# Reading nanobody swaps against Integrator complex subunit 4

The target is Integrator complex subunit 4 from Panpulmonata.

Target sequence: MAAKLKKRALAEFSYVVTEEPPQPVKKLRLIHQATPPVISLNLSSSNSPQETIFLLCKLEESMPIDKEGAEGIYNELVEHLIGERDSIVRCKIISLFARLALVPGFNTQLLADDLLNRLNSETSHKVLSQMLVSAKTVSQMFSPSSPYIQRFMRAAFKNVSNSDHQVRKSCLQLIGCLASCEQQRKDTPASPDWPVSIQEVLTRYISDEDPRVRCSAFEAMACII

Starting nanobody (both chains numbered sequentially): QVQLVESGGGLVQAGGSLRLSCAASGSVSMGNPMGWYRQAPGKQRELVATIFRGNWIVYADSVKGRFTISRDNAKNTVYLQMNSLKPEDTAVYYCRHIFNDGENDLDYWGQGTQVTVSS

Predicted structure:
Amino acid sequence: MAAKLKKRALAEFSYVVTEEPPQPVKKLRLIHQATPPVISLNLSSSNSPQETIFLLCKLEESMPIDKEGAEGIYNELVEHLIGERDSIVRCKIISLFARLALVPGFNTQLLADDLLNRLNSETSHKVLSQMLVSAKTVSQMFSPSSPYIQRFMRAAFKNVSNSDHQVRKSCLQLIGCLASCEQQRKDTPASPDWPVSIQEVLTRYISDEDPRVRCSAFEAMACII
Amino acid sequence: QVQLVESGGGLVQAGGSLRLSCAASGSVSMGNPMGWYRQAPGKQRELVATIFRGNWIVYADSVKGRFTISRDNAKNTVYLQMNSLKPEDTAVYYCRHIFNDGENDLDYWGQGTQVTVSS
């Protein structure tokens, strides 16, 4: 009985997220209304980036397991991000999103939509790189047949030519992770915005100027073979 | 449409070992995450270990180095080798299988197997 109700509730959240226009905070407002105070971050009491990092690390050590706690934490993290300018703090928050994806009952589709939207507008290379790392974890939560696999692949392709080597590396790691899922798709036409085969994209980065990017390209190529 | 059956729990002395098994049947895809969670009386269910496609593994910090998750794709079975057991490892251990195709987001859980570690 309880397991059936959980599955149904998760399905309802899925449909709401997938049918609505791209408003990354709309689902968050609904979660905000349902949040019980299981664990408080007290981020508003922080006076410095160092203090904020300390609070986030303590949260990570005590990360809640239930859905309601995870929703409350997610809402506090998103609200804090609105005004946060420190890239290290922002990176830490984005890394915690990946941890929340593992919490049973947490709305993985809402999180994926949020990350995909943030990837479109992020200007800090450090934060963008962390978003791609967290996207790798979140994308693993989806079946290989999910449309989210292609959405993450598209986001990786959009960013793989970035001037920053950490961003290029993170993109290639994400592409490698997604590559086996792409092999199972039958509809494969390349579009002007999806330029070519995954192999052709990866081949461009085997001779990249940065050795870590070259390594990631080679590792991603190994996932295709 | 997925059924998960855990086995291998029991009573063991501190410092001992147990091996848990989770046999999956039905519409199981080994490309989807499978893992172990545990719940002690009066506490919230917590992650122990999850194995993802490509054998990427996440462990809880409290079990890292002592527990090992593995899978046998031919048998649709996931294992948890638990070494150096401590009384705080006492809990009901649940197997989890995640299915999310972008329209459906479903968690499948086994009924759990009790692990009790005596001091």
């Amino acid at each position: 009985m309880a397991a059936k109700l959980k599955k149904r509730a998760l399905a309802e959240f899925s449909y709401v997220v997938t049918e609505e226009p791209p408003q990354p905070v709309k689902k968050l407002r609904l979660i905000h209304q349902a949040t019980p105070p299981v664990i408080s971050l007290n981020l508003s009491s922080s006076n410095s980036p160092q203090e904020t990092i300390f609070l986030l690390c303590k949260l990570e050590e005590s990360m809640p397991i239930d859905k309601e706690g995870a929703e409350g934490i997610y809402n506090e993290l998103v609200e804090h991000l609105i005004g946060e300018r420190d890239s290290i703090v922002r990176c830490k928050i984005i890394s915690l999103f990946a941890r929340l994806a593992l919490v049973p009952g947490f709305n993985t589709q809402l999180l994926a939509d949020d990350l995909l939207n943030r990837l479109n507008s992020e200007t800090s290379h450090k934060v963008l790189s962390q978003m791609l790392v967290s996207a790798k974890t979140v994308s693993q939560m989806f079946s290989p047949s999910s449309p989210y696999i292609q959405r993450f692949m598209r986001a990786a392709f959009k960013n793989v030519s970035n001037s920053d080597h950490q961003v290029r590396k993170s993109c290639l790691q994400l592409i490698g992770c997604l590559a086996s899922c792409e092999q199972q798709r039958k509809d494969t036409p390349a579009s002007p915005d999806w330029p070519v085969s995954i192999q052709e994209v990866l081949t461009r980065y085997i001779s990249d100027e940065d050795p870590r990017v070259r390594c990631s390209a080679f590792e991603a190529m190994a996932c295709i073979i | 449409q997925v059924q998960l059956v855990e086995s291998g729990g029991g009573l063991v002395q501190a410092g001992g070992s147990l091996r848990l098994s989770c046999a999956a049947s039905g519409s199981v895809s080994m490309g989807n995450p499978m893992g172990w969670y545990r719940q002690a009386p009066g506490k919230q269910r917590e992650l122990v270990a999850t194995i993802f496609r490509g054998n990427w593994i996440v462990y809880a910090d409290s079990v890292k180095g002592r527990f090992t998750i593995s899978r046998d794709n031919a048998k649709n079975t996931v294992y948890l080798q638990m070494n150096s057991l401590k009384p705080e490892d006492t809990a009901v251990y649940y197997c989890r299988h995640i299915f999310n195709d972008g329209e459906n987001d479903l968690d499948y859980w086994g009924q759990g197997t009790q692990v009790t570690v005596s001091s």

Every structure and binding effect here comes from a model's assessment of the interface, with nothing measured.

## 1. What does p.Asn100Ser do in CDR3?

It is predicted to impair binding severely. The binder's Asn100 hydrogen-bonds to target Gln109 and Ser143 and rests against Phe142. With serine, which may be too short to span this site, no reliable pose emerges. The starting design remains the incumbent.

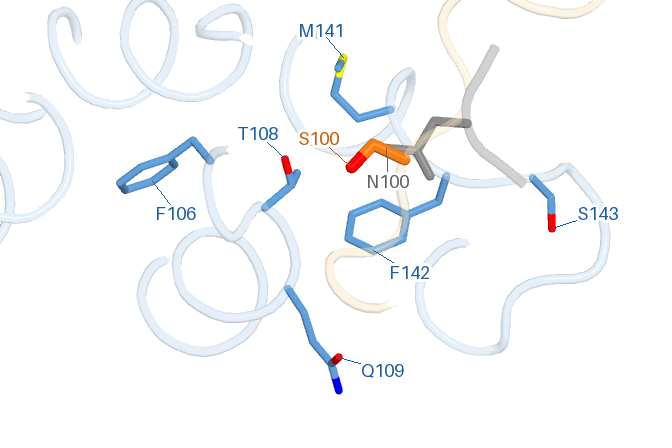
p.Asn100Ser near target Gln109, Phe142 and Ser143, with the old side chain gray, the new one orange and target residues blue. Each close-up shows one of several predicted models, with close polar atoms joined by dashes; a bond that most other predictions lack is treated as absent in the text.

## 2. How does p.Trp56Thr/p.Glu103Tyr fare?

This candidate is predicted to improve binding and becomes the incumbent. In CDR2, Trp56 lay against target Thr137 and Gln140, whereas threonine hydrogen-bonds to Gln140. In CDR3, Glu103 only grazed target Gln109, while tyrosine meets Pro147. The pose also shifts, and neither swap can be credited alone.

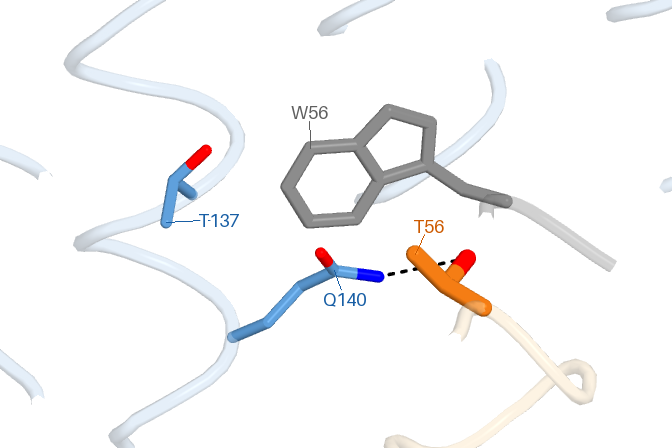
p.Trp56Thr beside target Thr137 and Gln140.

## 3. What follows from p.Arg53Thr in CDR2?

The swap is predicted to be neutral and is not kept. Threonine retains arginine's hydrogen bond to the target's Phe142 backbone and adds bonds to Gln140, but gives up Ser139 and Cys181. Contacts lost with target Asp66 and Leu102 may offset the gains.

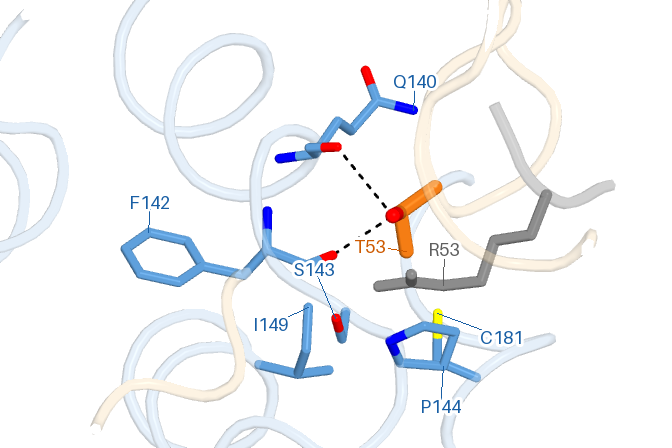
p.Arg53Thr near target Gln140, Phe142 and Cys181, with the old binder laid onto the new pose.

## 4. What is the effect of p.Asn32Thr/p.Tyr103Phe?

The calculation strongly disfavors the pair. In CDR1, Asn32 hydrogen-bonded to target Ser143, but threonine finds no lasting partner. Phe103 leaves target Pro147 and bonds to Gln109 through its backbone. Either swap, or the accompanying shift in pose, could be responsible.

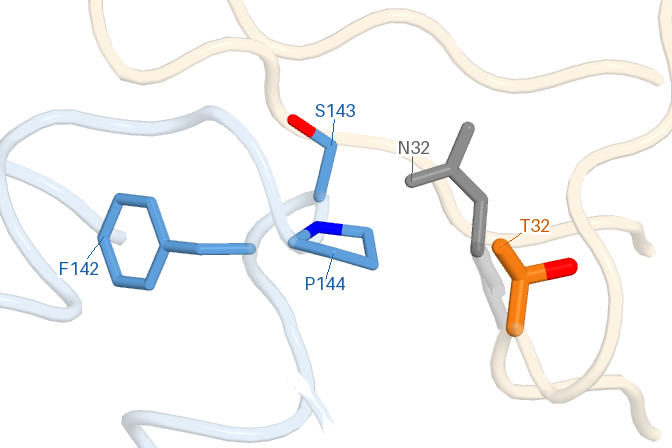
p.Asn32Thr near target Phe142, Ser143 and Pro144.

## 5. How does p.Phe52Leu play out in CDR2?

It is expected to enhance affinity, making this the new incumbent. Phenylalanine touched target Gln140 and Met141, and leucine keeps only Gln140. Framework Tyr37 gains target Ile65, while the binder's Asn32 loses Ser143. The smaller side chain may let the loop settle better, though the contacts alone do not explain the gain.

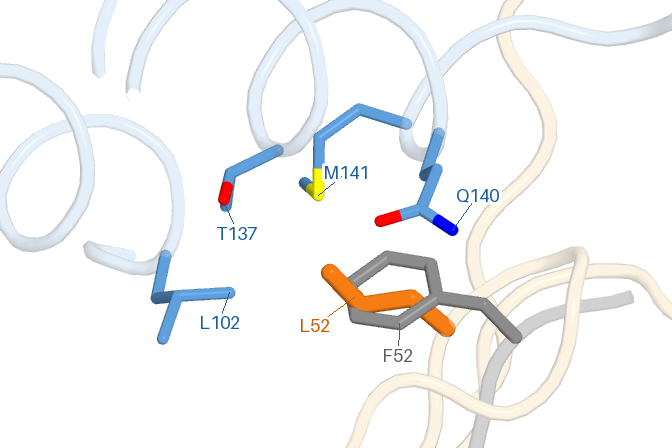
p.Phe52Leu beside target Gln140 and Met141.

## 6. Where does p.Arg53Tyr/p.Asn100Leu lead?

The combination is predicted to be deleterious. Tyr53 lies along target Gln140 to Pro144 but lacks arginine's bonds to the Ser139 and Phe142 backbones. Leu100 adds packing but cannot hydrogen-bond to target Gln109 as asparagine did. Extra packing seems a poor exchange for these polar links.

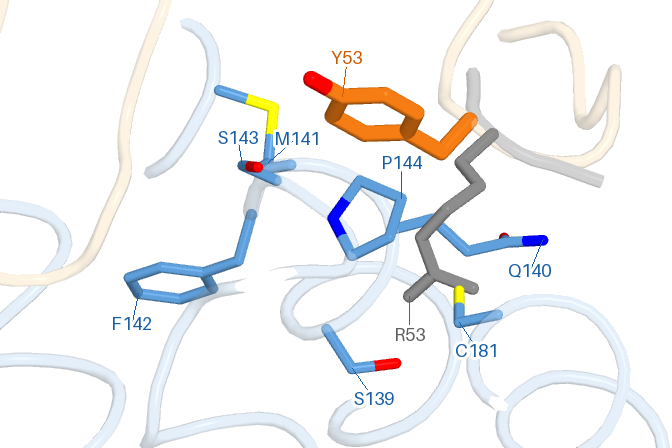
p.Arg53Tyr along target Ser139 to Pro144.

## 7. What happens with p.Asp105Gln in CDR3?

Predicted binding is about the same, so the incumbent stays. Aspartate only skimmed the target, while the longer glutamine hydrogen-bonds to target Thr108 and the Phe106 backbone. These bonds may merely replace ones otherwise made with water.

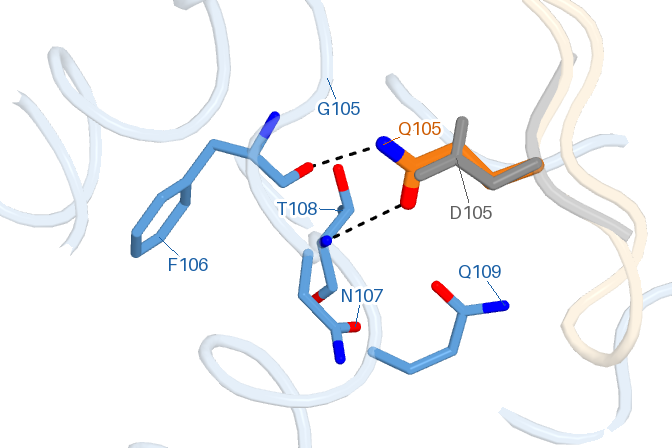
p.Asp105Gln near target Phe106 and Thr108, with the old binder laid onto the new pose.

## 8. What does p.Tyr103Val bring?

The calculation neither favors nor disfavors it, and tyrosine is retained. Valine gives up target Pro147 and just brushes Gln109, suggesting that the ring's packing contributes little here.

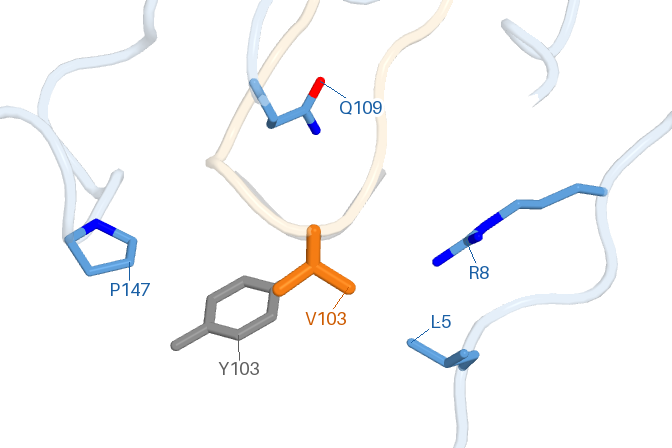
p.Tyr103Val near target Gln109 and Pro147.

## 9. How does p.Gly102Tyr/p.Leu106Ile compare in CDR3?

It is expected to reduce affinity. Tyr102 reaches target Pro147 but drops glycine's backbone bond to Gln109, and the binder's Asn100 loses Gln109 too. Neither residue at binder position 106 makes steady contact. A rearranged loop could be the cause, though the swaps cannot be separated.

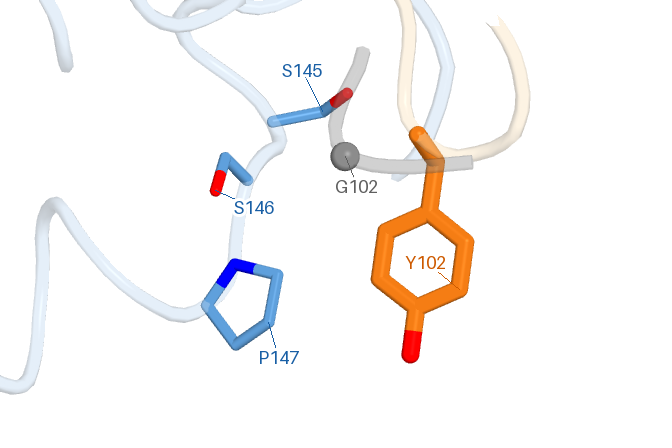
p.Gly102Tyr near target Ser146 and Pro147, with the old binder laid onto the new pose.

## 10. What comes of p.Gly102His/p.Asp107Met?

A large loss of affinity is predicted. Gly102 bonded to target Gln109, and Asp107 lightly touched target Pro104 and Gly105. The nanobody now adopts a different pose, in which neither replacement holds onto the target.

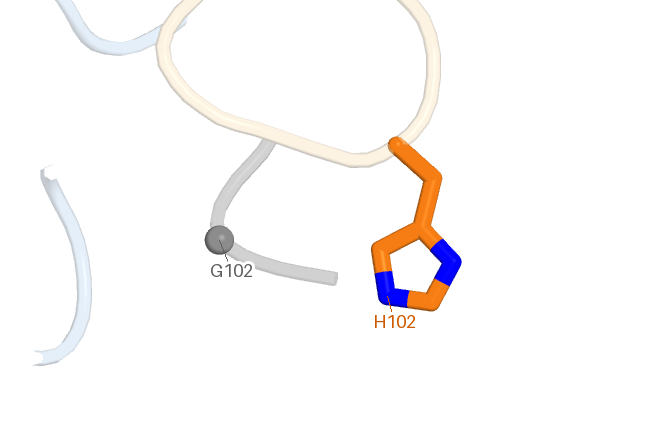
p.Gly102His with the old binder laid onto the new pose and no target residue close enough to draw.

## 11. What does p.Arg53Thr do alongside Leu52?

Here it is favored by the calculation and joins the incumbent. Threonine again releases target Ser139 and Cys181 while bonding to the Gln140 and Phe142 backbones, and the binder's Asn32 regains Ser143. The same swap was neutral beside Phe52, so its value appears to depend on its neighbor.

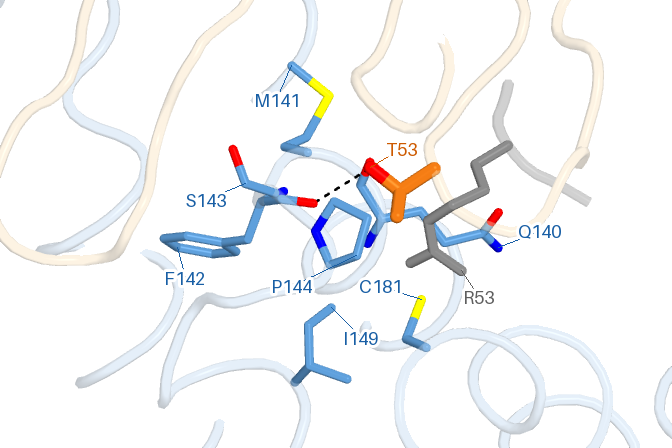
p.Arg53Thr near target Gln140, Phe142 and Pro144.

## 12. How does p.Gly54Lys fare in CDR2?

It is predicted to impair binding. Lysine keeps glycine's backbone bond to target Gln140 and extends to Cys177, Ser180 and Cys181. However, the binder's Thr53 loses its bond to Phe142, and Asn32 loses Ser143. The long side chain may pull the loops out of register.

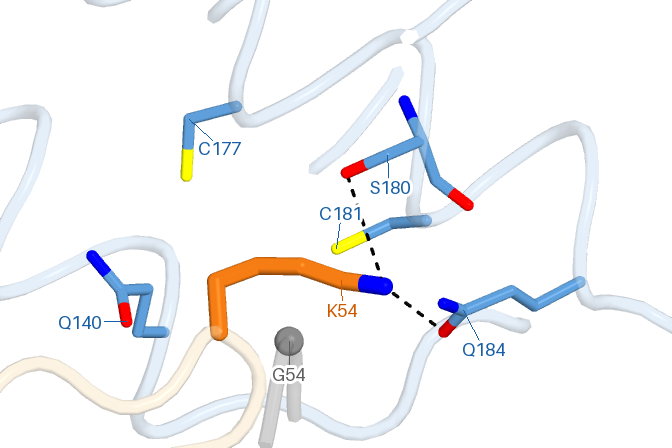
p.Gly54Lys near target Gln140, Cys177, Ser180 and Cys181.

## 13. What results from p.Arg96Gly/p.Asn100Gln in CDR3?

This candidate is predicted to be highly deleterious. Removing Arg96 takes a positive charge away from target Lys27, which might seem helpful. But Gln100 keeps none of asparagine's links to target Gln109, Phe142 and Ser143. That loss is a plausible cause, although the glycine may also contribute.

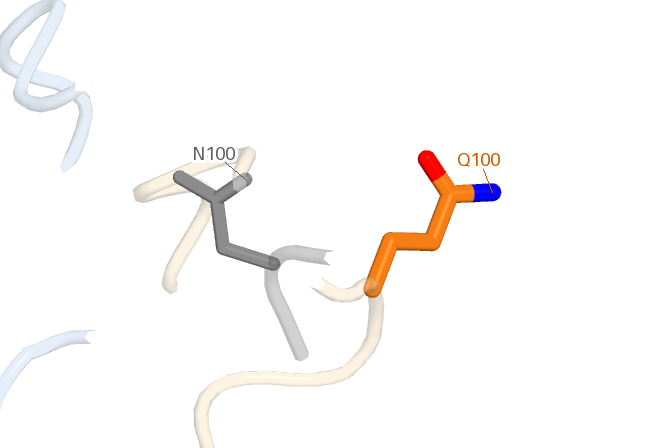
p.Asn100Gln with the old binder laid onto the new pose and no target residue within drawing range.

## 14. What does p.Asp105Gln do in the current incumbent?

It is again predicted to be neutral and is not adopted. Aspartate now forms a salt bridge with target Lys27, which glutamine trades for hydrogen bonds to Phe106 and Thr108. The two arrangements seem comparable.

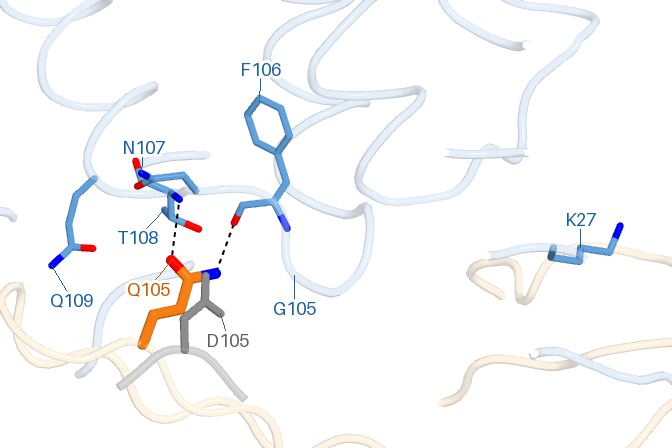
p.Asp105Gln near target Lys27, Phe106 and Thr108.

## 15. What is the effect of p.Gly31Pro in CDR1?

Little change in affinity is expected, and glycine stays. It hardly reached target Pro144, whereas proline nestles against Pro144 and Gln184. The added contact brings no evident advantage.

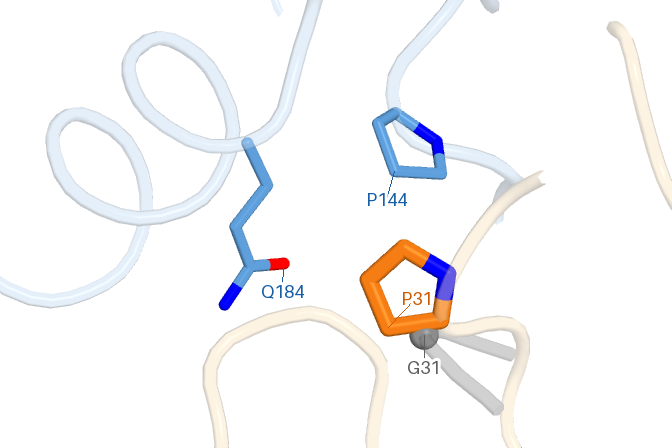
p.Gly31Pro beside target Pro144 and Gln184.

## 16. How does p.Pro33Ile/p.Tyr103Met turn out?

It is heavily disfavored by the calculation. In CDR1, isoleucine touches target Met141 as proline did, while Met103 leaves Pro147. The binder's Asn32 and Asn100 lose their bonds to Ser143 and Gln109, respectively. Since valine was tolerated at 103, lost proline rigidity is a suspect, but an unproven one.

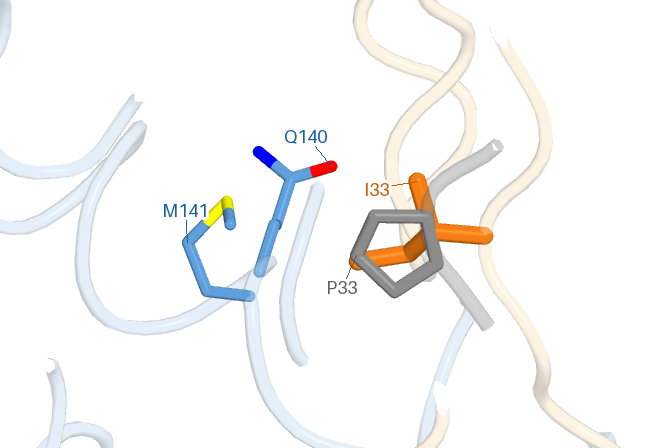
p.Pro33Ile beside target Gln140 and Met141.

## 17. What does p.Gly102His do alone?

It is predicted to be neutral, leaving the incumbent in place. Histidine gives up the backbone bond to target Gln109 and takes over Pro147 from the binder's Tyr103. This hints that candidate 10 suffered from p.Asp107Met or the pairing, though the background differed.

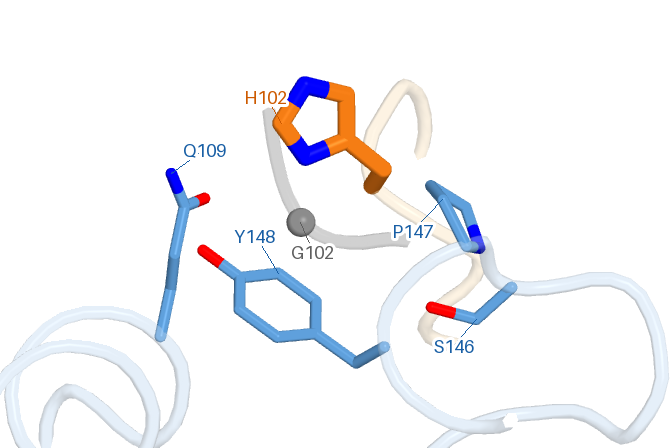
p.Gly102His near target Gln109 and Pro147.

## What this target wants from a binder

The best design is candidate 11, carrying p.Phe52Leu/p.Arg53Thr/p.Trp56Thr/p.Glu103Tyr. It has a confidently modelled interface and is predicted to bind far better than the start.

Final sequence: QVQLVESGGGLVQAGGSLRLSCAASGSVSMGNPMGWYRQAPGKQRELVATILTGNTIVYADSVKGRFTISRDNAKNTVYLQMNSLKPEDTAVYYCRHIFNDGYNDLDYWGQGTQVTVSS

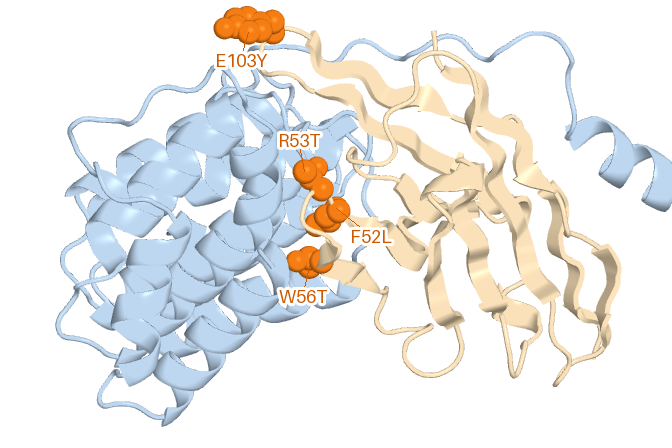
The final complex, with the target pale blue, the binder pale orange and changed side chains as orange spheres.

The predictions favor a compact CDR2 around target Gln140: leucine at 52, glycine at 54, and threonines at 53 and 56 offering short hydrogen bonds. They also favor Asn100, whose amide and backbone bridge target Gln109 and Ser143. Every candidate replacing it fares worse. Asn32 and Pro33, against target Ser143 and Met141, look worth keeping, though each was changed only in a pair.

Framework Tyr37 and Trp109 supply aromatic packing on target Pro104, and Gln44 meets Pro64 to Asp66, but these positions are untested. Acidic Asp105 and Asp107 pair with target Lys27, although glutamine serves about equally at 105. Binder positions 31, 102 and 103 each tolerate a single swap.

The calculations argue against lysine at 54 and, more generally, against adding packing at the expense of the hydrogen bonds to the target's Gln109 and its Gln140 to Ser143 stretch.